Side-chain edits to a minibinder against a bacterial protein

The target is a bacterial pyridoxamine 5'-phosphate oxidase N-terminal domain-containing protein.

Target sequence: MIKLIDQMRELVDQALANGNPCILATASADGEPDIGYKGSMMVFDDESLAYWERTRRQHLKNIVANPKVVVLFRDTKVGVNWRFHGVATVHDDGPLRDQVMARTVAAELDKDRERKGSAVIIKLDKVTNLAGQVLQSR

Starting binder sequence: SDEDFMSADELMEVFRDIMYELSGGKFSERNEQYLRQMLQELEQHPFDDDFEYTDEDFLDFLASH

Predicted structure:
């Protein structure tokens, strides 16, 4: 069962402000890696993360072709680390996009003044620590 | 302490495992070299989500190294 706990919500939603931005990992259809920070990563609901994909570069191309993704989070002050494994969906319009946009931290949303970004929602199927020990799974 | 920090090699192994899973179990030595380069560049540009590696950036790195 996937059910994100209150600590995960608090730390992920504050990750950018705390200096601990999440790292998104994706792969192309051919398996080429891409990793990068996504400072707008948030806990969207009990089973999902979301972020505002404002740059619309290689991660977006990878997700469209290969929707399996992993999000890494680490907070050494609290002493936690997580890998969030899931399947991403891209929302270019509609109420889910509106919800993600409304919850996107100002530091990231203000960089997308025309609001041209996409909402990416990641339905989780596994949560591990960084070493790969399973904490939650479907 | 050093026990609280994941070394660059340990972090690379974490990302290698991740990319192996995301690639469907096919992760070439070339893609592993590319991943290592991205991780090094990511660590030099903390908190910059405008930064994203491309194939062109990797090829430019190989040409200069």
């Amino acid at each position: 069962m996937i059910k994100l706990i209150d600590q995960m919500r608090e730390l992920v939603d504050q990750a950018l402000a705390n200096g601990n931005p999440c790292i998104l990992a994706t792969a192309s259809a051919d398996g080429e890696p891409d990793i990068g920070y996504k400072g707008s990563m948030m806990v969207f609901d009990d089973e999902s993360l979301a972020y505002w994909e404002r740059t619309r570069r290689q991660h977006l191309k990878n997700i469209v072709a290969n929707p399996k993704v992993v999000v890494l989070f680490r907070d050494t002050k609290v002493g936690v680390n997580w890998r969030f494994h899931g399947v991403a969906t891209v929302h270019d319009d509609g109420p889910l996009r509106d919800q993600v946009m409304a919850r996107t931290v100002a530091a990231e949303l203000d960089k997308d003044r025309e609001r041209k970004g996409s909402a990416v929602i990641i339905k989780l199927d596994k949560v591990t620590n960084l070493a790969g020990q399973v904490l939650q799974s479907r | 302490s050093d026990e609280d920090f994941m070394s660059a090699d340990e972090l690379m192994e974490v990302f290698r495992d991740i990319m192996y899973e995301l690639s469907g179990g096919k992760f070439s030595e070339r893609n592993e070299q590319y991943l290592r380069q991205m991780l090094q560049e990511l660590e030099q540009h903390p908190f910059d989500d405008d930064f994203e590696y491309t194939d062109e950036d990797f090829l430019d790195f190989l040409a200069s190294h």

All structures and effects on binding are computed predictions rather than measurements.

Step 1 changes Met19 to Leu and Glu21 to Gln in the binder's first helix, and is predicted to weaken binding. Met19 rests against target Ala27 and Pro33, whereas leucine reaches only Pro33. Gln21 gives up the glutamate's hydrogen bond to target His85 and salt bridge to target Lys126. Either edit could be responsible, and the starting sequence remains the working design.

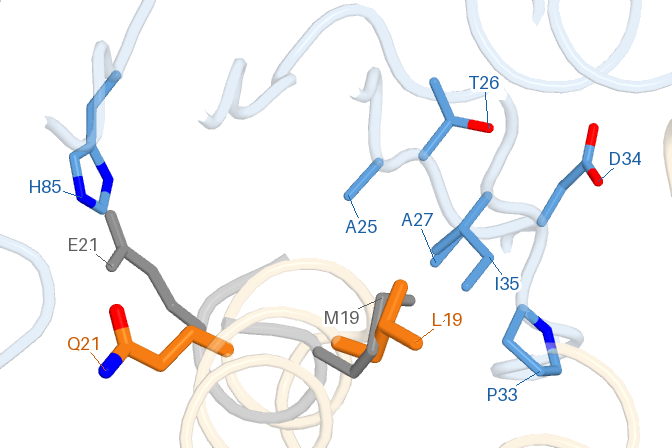
Met19 to Leu and Glu21 to Gln near target Ala27, Pro33 and His85, with old side chains gray, new ones orange and target residues blue. Only one of the repeated predictions is pictured each time, with dashes for its possible hydrogen bonds; the description keeps to bonds found in a majority of the models.

Step 2 combines Met19 to Phe with Phe61 to Tyr and is predicted to be tolerated. The ring at 19 adds target Ala25 and Ile35 to the methionine's contacts, but binder Leu35 loses touch with target Pro33 and Ile35, perhaps offsetting the extra packing. Position 61, in the third helix, has no lasting target contact with either ring. Neither edit is kept.

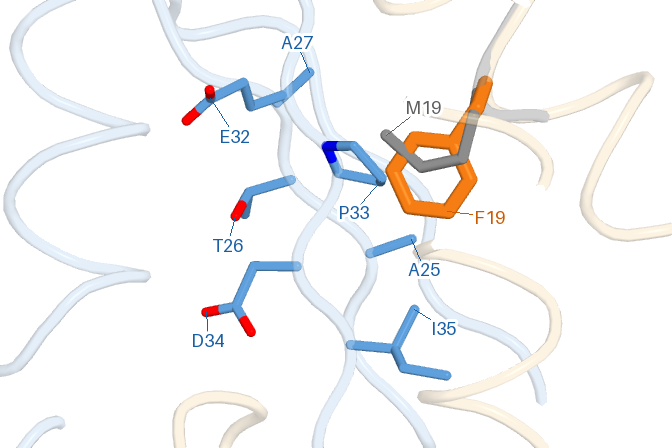
Met19 to Phe beside target Ala25, Ala27, Pro33 and Ile35.

Step 3, Leu42 to Phe in the second helix, gives a predicted loss. Leucine lies against target Ile23, Ile35, Gly36 and Tyr37. Phenylalanine misses Gly36, and binder Leu35 separates from target Ile35, suggesting that the ring fits awkwardly in this version of the binder. Leu42 stays.

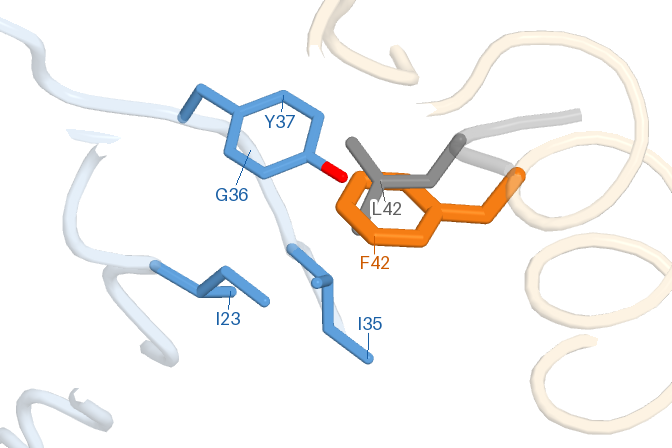
Leu42 to Phe with target Ile23, Ile35, Gly36 and Tyr37.

Step 4 changes Ser23 to Leu in the first helix and scores far below the working design. Serine only grazes target Ala27 and Gly31, while leucine presses against both. Elsewhere, binder Ile18 loses target Arg83 and binder Leu42 loses target Gly36. The space may be too tight for a large side chain, and serine is retained.

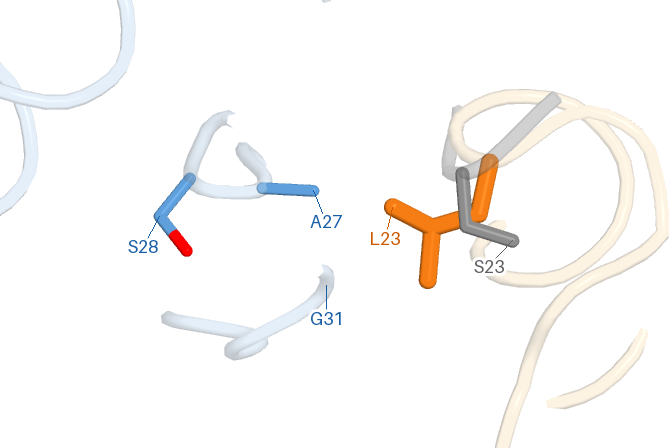
Ser23 to Leu next to target Ala27, Ser28 and Gly31.

Step 5 makes the loop edits Glu52 to Arg and Tyr53 to Asn, with little predicted change. Glu52 hydrogen-bonds to the backbone of target Gln58 and His59 but sits near the like charge of target Asp34. Arginine only brushes target Leu16, and Asn53 loses the tyrosine's faint contacts. Binder Asp49 and Asp50 also lose their salt bridges to target Arg54. Relief of repulsion may balance these losses. The edits are set aside.

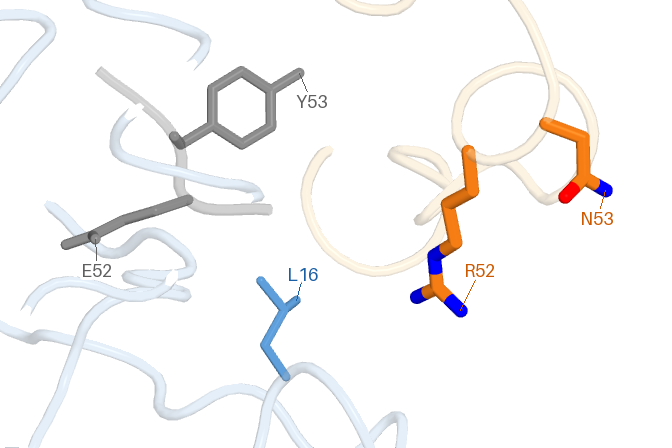
Glu52 to Arg and Tyr53 to Asn near target Leu16, with the old binder overlaid on the new pose.

Step 6 pairs Gln40 to Ile, in the second helix, with Phe61 to Tyr, and is predicted to strengthen binding. Neither position holds a target contact before or after, so direct contacts do not explain the gain. Elsewhere, binder Arg30 and Glu52 form salt bridges with target Glu32 and Arg57, respectively, and binder Phe47 meets target Tyr37, while binder Leu42 loses target Ile23 and Gly36. Both edits enter the working design.

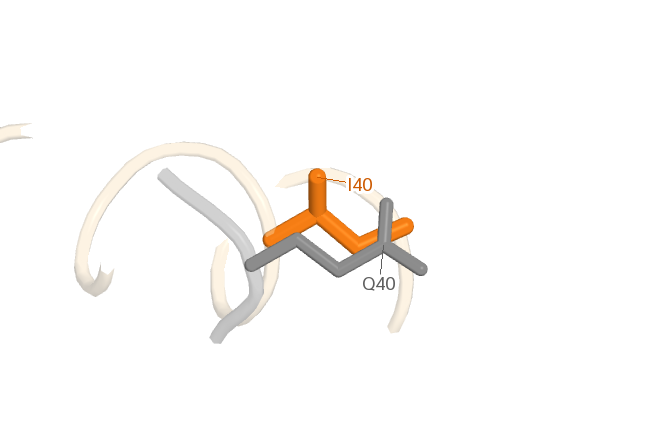
Gln40 to Ile, with no target residue close enough to be drawn.

Step 7, Phe47 to Tyr with Asp49 to Tyr in the loop after the second helix, is predicted to be severely damaging. Phe47 lies against target Gly19, Pro21 and Tyr37, which Tyr47 scarcely reaches. Asp49 forms salt bridges with target Arg54 and Lys111 and a hydrogen bond to the backbone of target Gly39, and the uncharged Tyr49 keeps none of these. Lost packing and lost charge pairing may both contribute, and the pair is dropped.

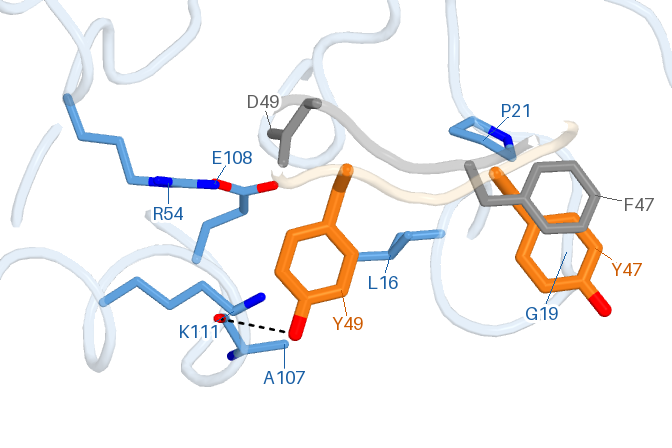
Phe47 to Tyr and Asp49 to Tyr near target Gly19, Pro21, Arg54 and Lys111.

Step 8 changes Glu21 to Ser and Phe27 to Leu, and scores about level with the working design. Ser21 trades the links to target His85 and Lys126 for a hydrogen bond from its backbone to target Lys68. In the loop after the first helix, Leu27 loses the ring's contact with target Pro33. Neither original side chain appears essential, although both stay.

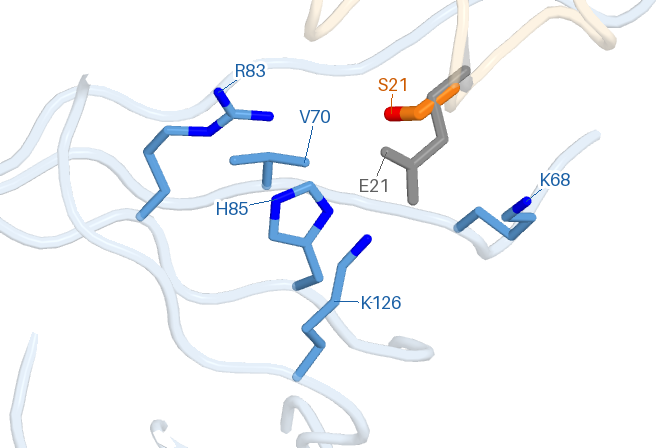
Glu21 to Ser among target Lys68, His85 and Lys126.

Step 9 combines Leu35 to Gln with Glu52 to Trp, for a large predicted loss. In the second helix, Leu35 covers target Pro33 and Ile35, while glutamine only skims Ile35. Trp52 loses the salt bridge to target Arg57 and the hydrogen bond to target Gln58. Since Glu52 is replaced without evident cost in step 5, a polar group at 35 or the tryptophan's bulk may matter more than the missing glutamate. Both edits are discarded.

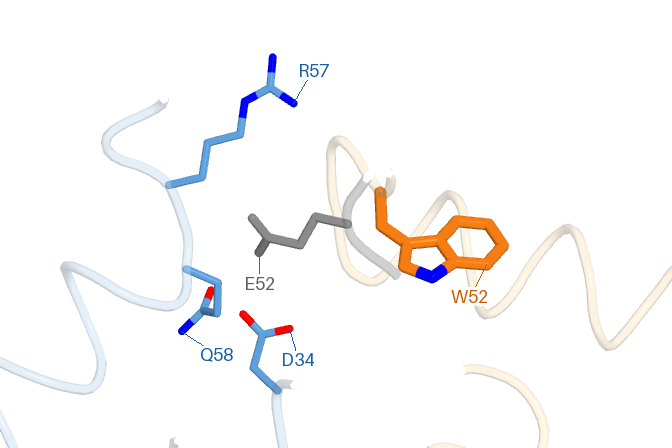
Glu52 to Trp with target Asp34, Arg57 and Gln58.

In step 10, Asp49 to Lys, the design is predicted to bind worse. Aspartate pairs with target Arg54 and Lys111, whereas lysine finds no stable partner, even though target Glu108 lies near the original side chain. This patch appears to prefer a negative charge, consistent with step 7, and Asp49 stays.

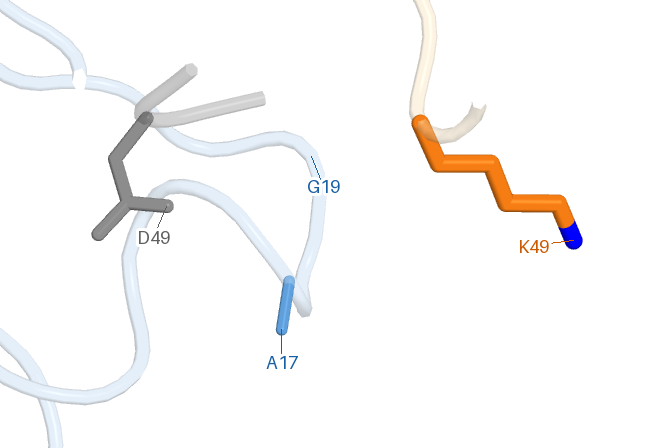
Asp49 to Lys near target Ala17 and Gly19, with the old binder overlaid on the new pose.

Step 11, Leu22 to Tyr in the first helix, is predicted to be tolerated. Tyrosine keeps the leucine's packing against target Lys68, Val69 and Val70 but loses Ala25 and Thr26. It gains a hydrogen bond to target His85, while binder Glu21 loses its links to that histidine and to target Lys126. The exchange looks roughly even and is not adopted.

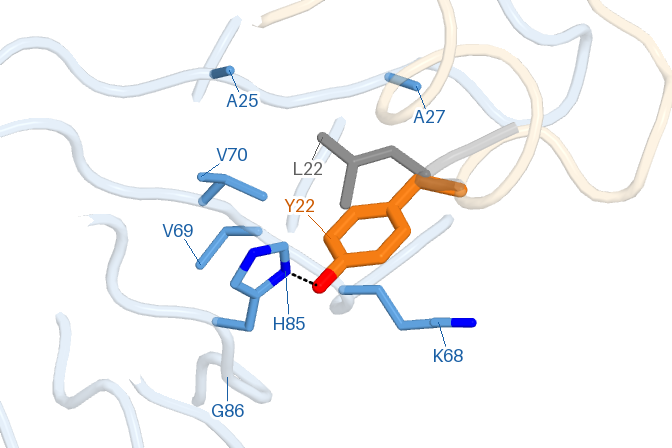
Leu22 to Tyr beside target Ala25, Lys68, Val70 and His85.

Step 12 changes Phe15 to Met and Leu42 to Glu, and is predicted to weaken binding greatly. From the first helix, Phe15 spans target Ile23, Ile35 and Leu72, of which methionine retains only Leu72. Glu42 still touches target Ile35 and Tyr37 and adds Gly36, but it places a charge on a largely nonpolar surface. Thinner packing and a partly buried charge are both plausible costs. Neither edit is carried forward.

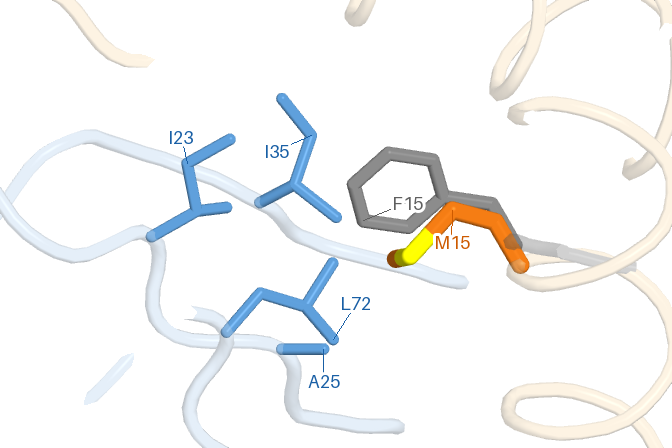
Phe15 to Met with target Ile23, Ala25, Ile35 and Leu72.

Step 13, Glu21 to Gln with Ser23 to Val, scores below the working design. Gln21 replaces the salt bridge to target Lys126 with a hydrogen bond and loses target His85, while Val23 bears on target Gly31. Steps 4 and 8 point to bulk at 23 as a likely cause, but Gln21 also appears in the loss at step 1 and cannot be excluded. The working design is unchanged.

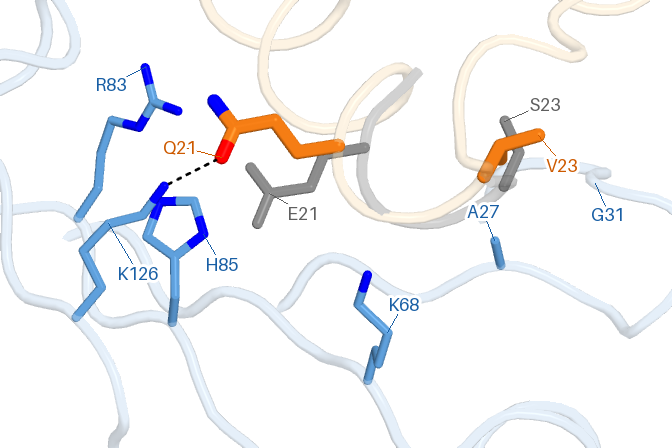
Glu21 to Gln and Ser23 to Val near target Gly31, His85 and Lys126.

Step 14 pairs Phe15 to Leu with His65 to Asn, leaving predicted binding about the same. Leu15 loses target Ile23 but holds Leu72 and, unlike methionine, Ile35, which may be enough hydrophobic cover. Position 65, at the binder's C-terminus, has no persistent target contact in either form. The edits are not kept.

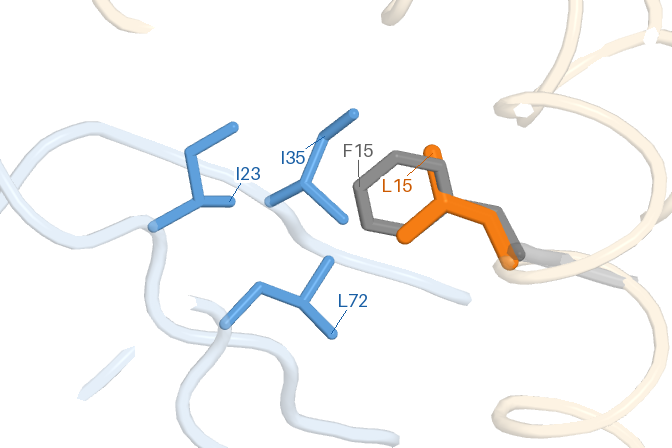
Phe15 to Leu beside target Ile23, Ile35 and Leu72.

Step 15, Phe27 to Met, is predicted to be neutral. Like leucine in step 8, methionine gives up the contact with target Pro33. The ring may be dispensable because the binder's second helix also covers that proline. Phe27 remains.

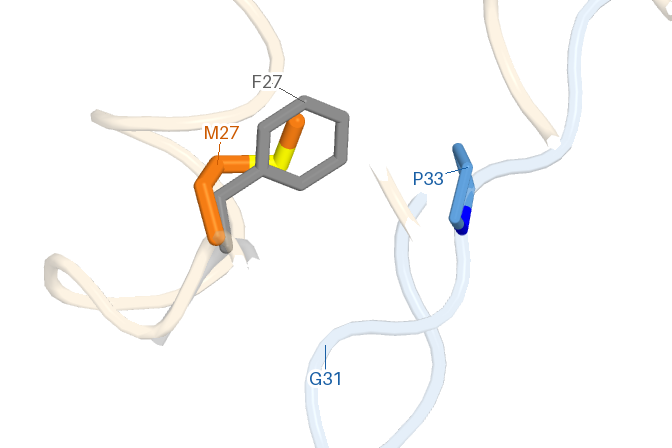
Phe27 to Met near target Gly31 and Pro33.

Step 16 changes Leu42 to Phe and is predicted to be advantageous. In the working design, leucine reaches only target Ile35 and Tyr37, and the larger ring extends to Ile23 and Gly36 as well. Binder Glu3 and Asp4 also gain hydrogen bonds to target Thr76. The same edit is a predicted loss in step 3, without Ile40 and Tyr61, where leucine already covers this patch. The altered packing after step 6 may leave room for the ring. Phe42 is kept.

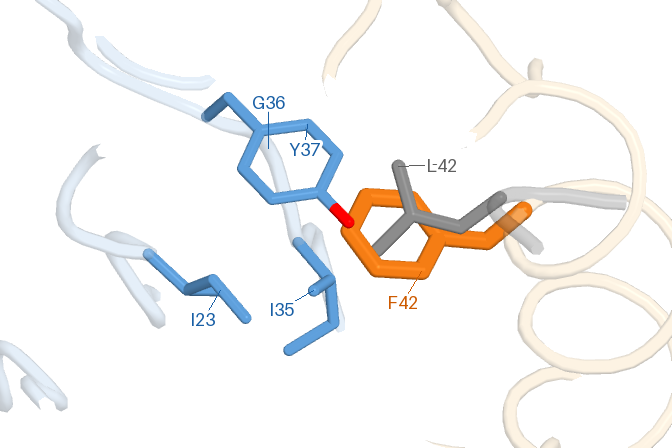
Leu42 to Phe with target Ile23, Ile35, Gly36 and Tyr37.

The best design overall carries Gln40 to Ile, Leu42 to Phe and Phe61 to Tyr, and is predicted to bind far better than the start, with a confidently modelled interface.

Final binder sequence: SDEDFMSADELMEVFRDIMYELSGGKFSERNEQYLRQMLIEFEQHPFDDDFEYTDEDFLDYLASH

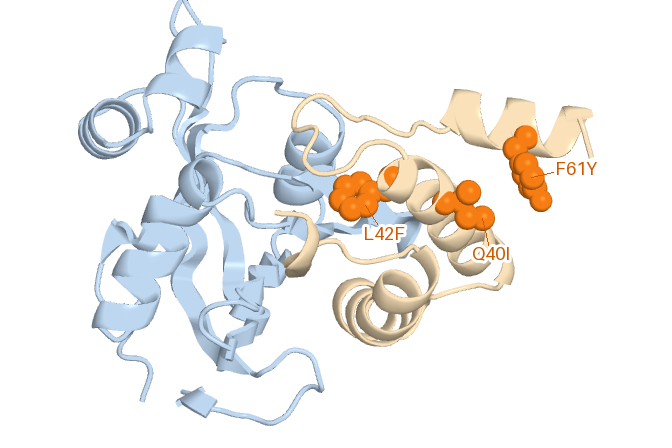
The whole final complex, with the target pale blue, the binder pale orange and the side chains changed from the start as orange spheres.

The predictions favor a binder that lays hydrophobic side chains across target Ile23, Ala25, Pro33, Ile35, Tyr37, Val70 and Leu72. Binder Phe15, Ile18, Met19 and Leu22 supply these from the first helix, Tyr34, Leu35, Met38, Leu39 and Phe42 from the second, and Phe47 from the following loop. Leucine at 15, phenylalanine at 19 and tyrosine at 22 appear acceptable, while phenylalanine at 42 is favored only alongside Ile40 and Tyr61. Around this core, the predictions favor a small residue at binder position 23 and an acidic one at 49, facing target Arg54 and Lys111. Binder position 27 is permissive, and positions 21 and 52 accept some replacements.

The predictions argue against bulk at binder position 23 and a positive charge at 49. Less certainly, because the evidence comes from paired edits, they also disfavor polar or charged side chains at 35 and 42, methionine at 15, and tyrosines at 47 and 49.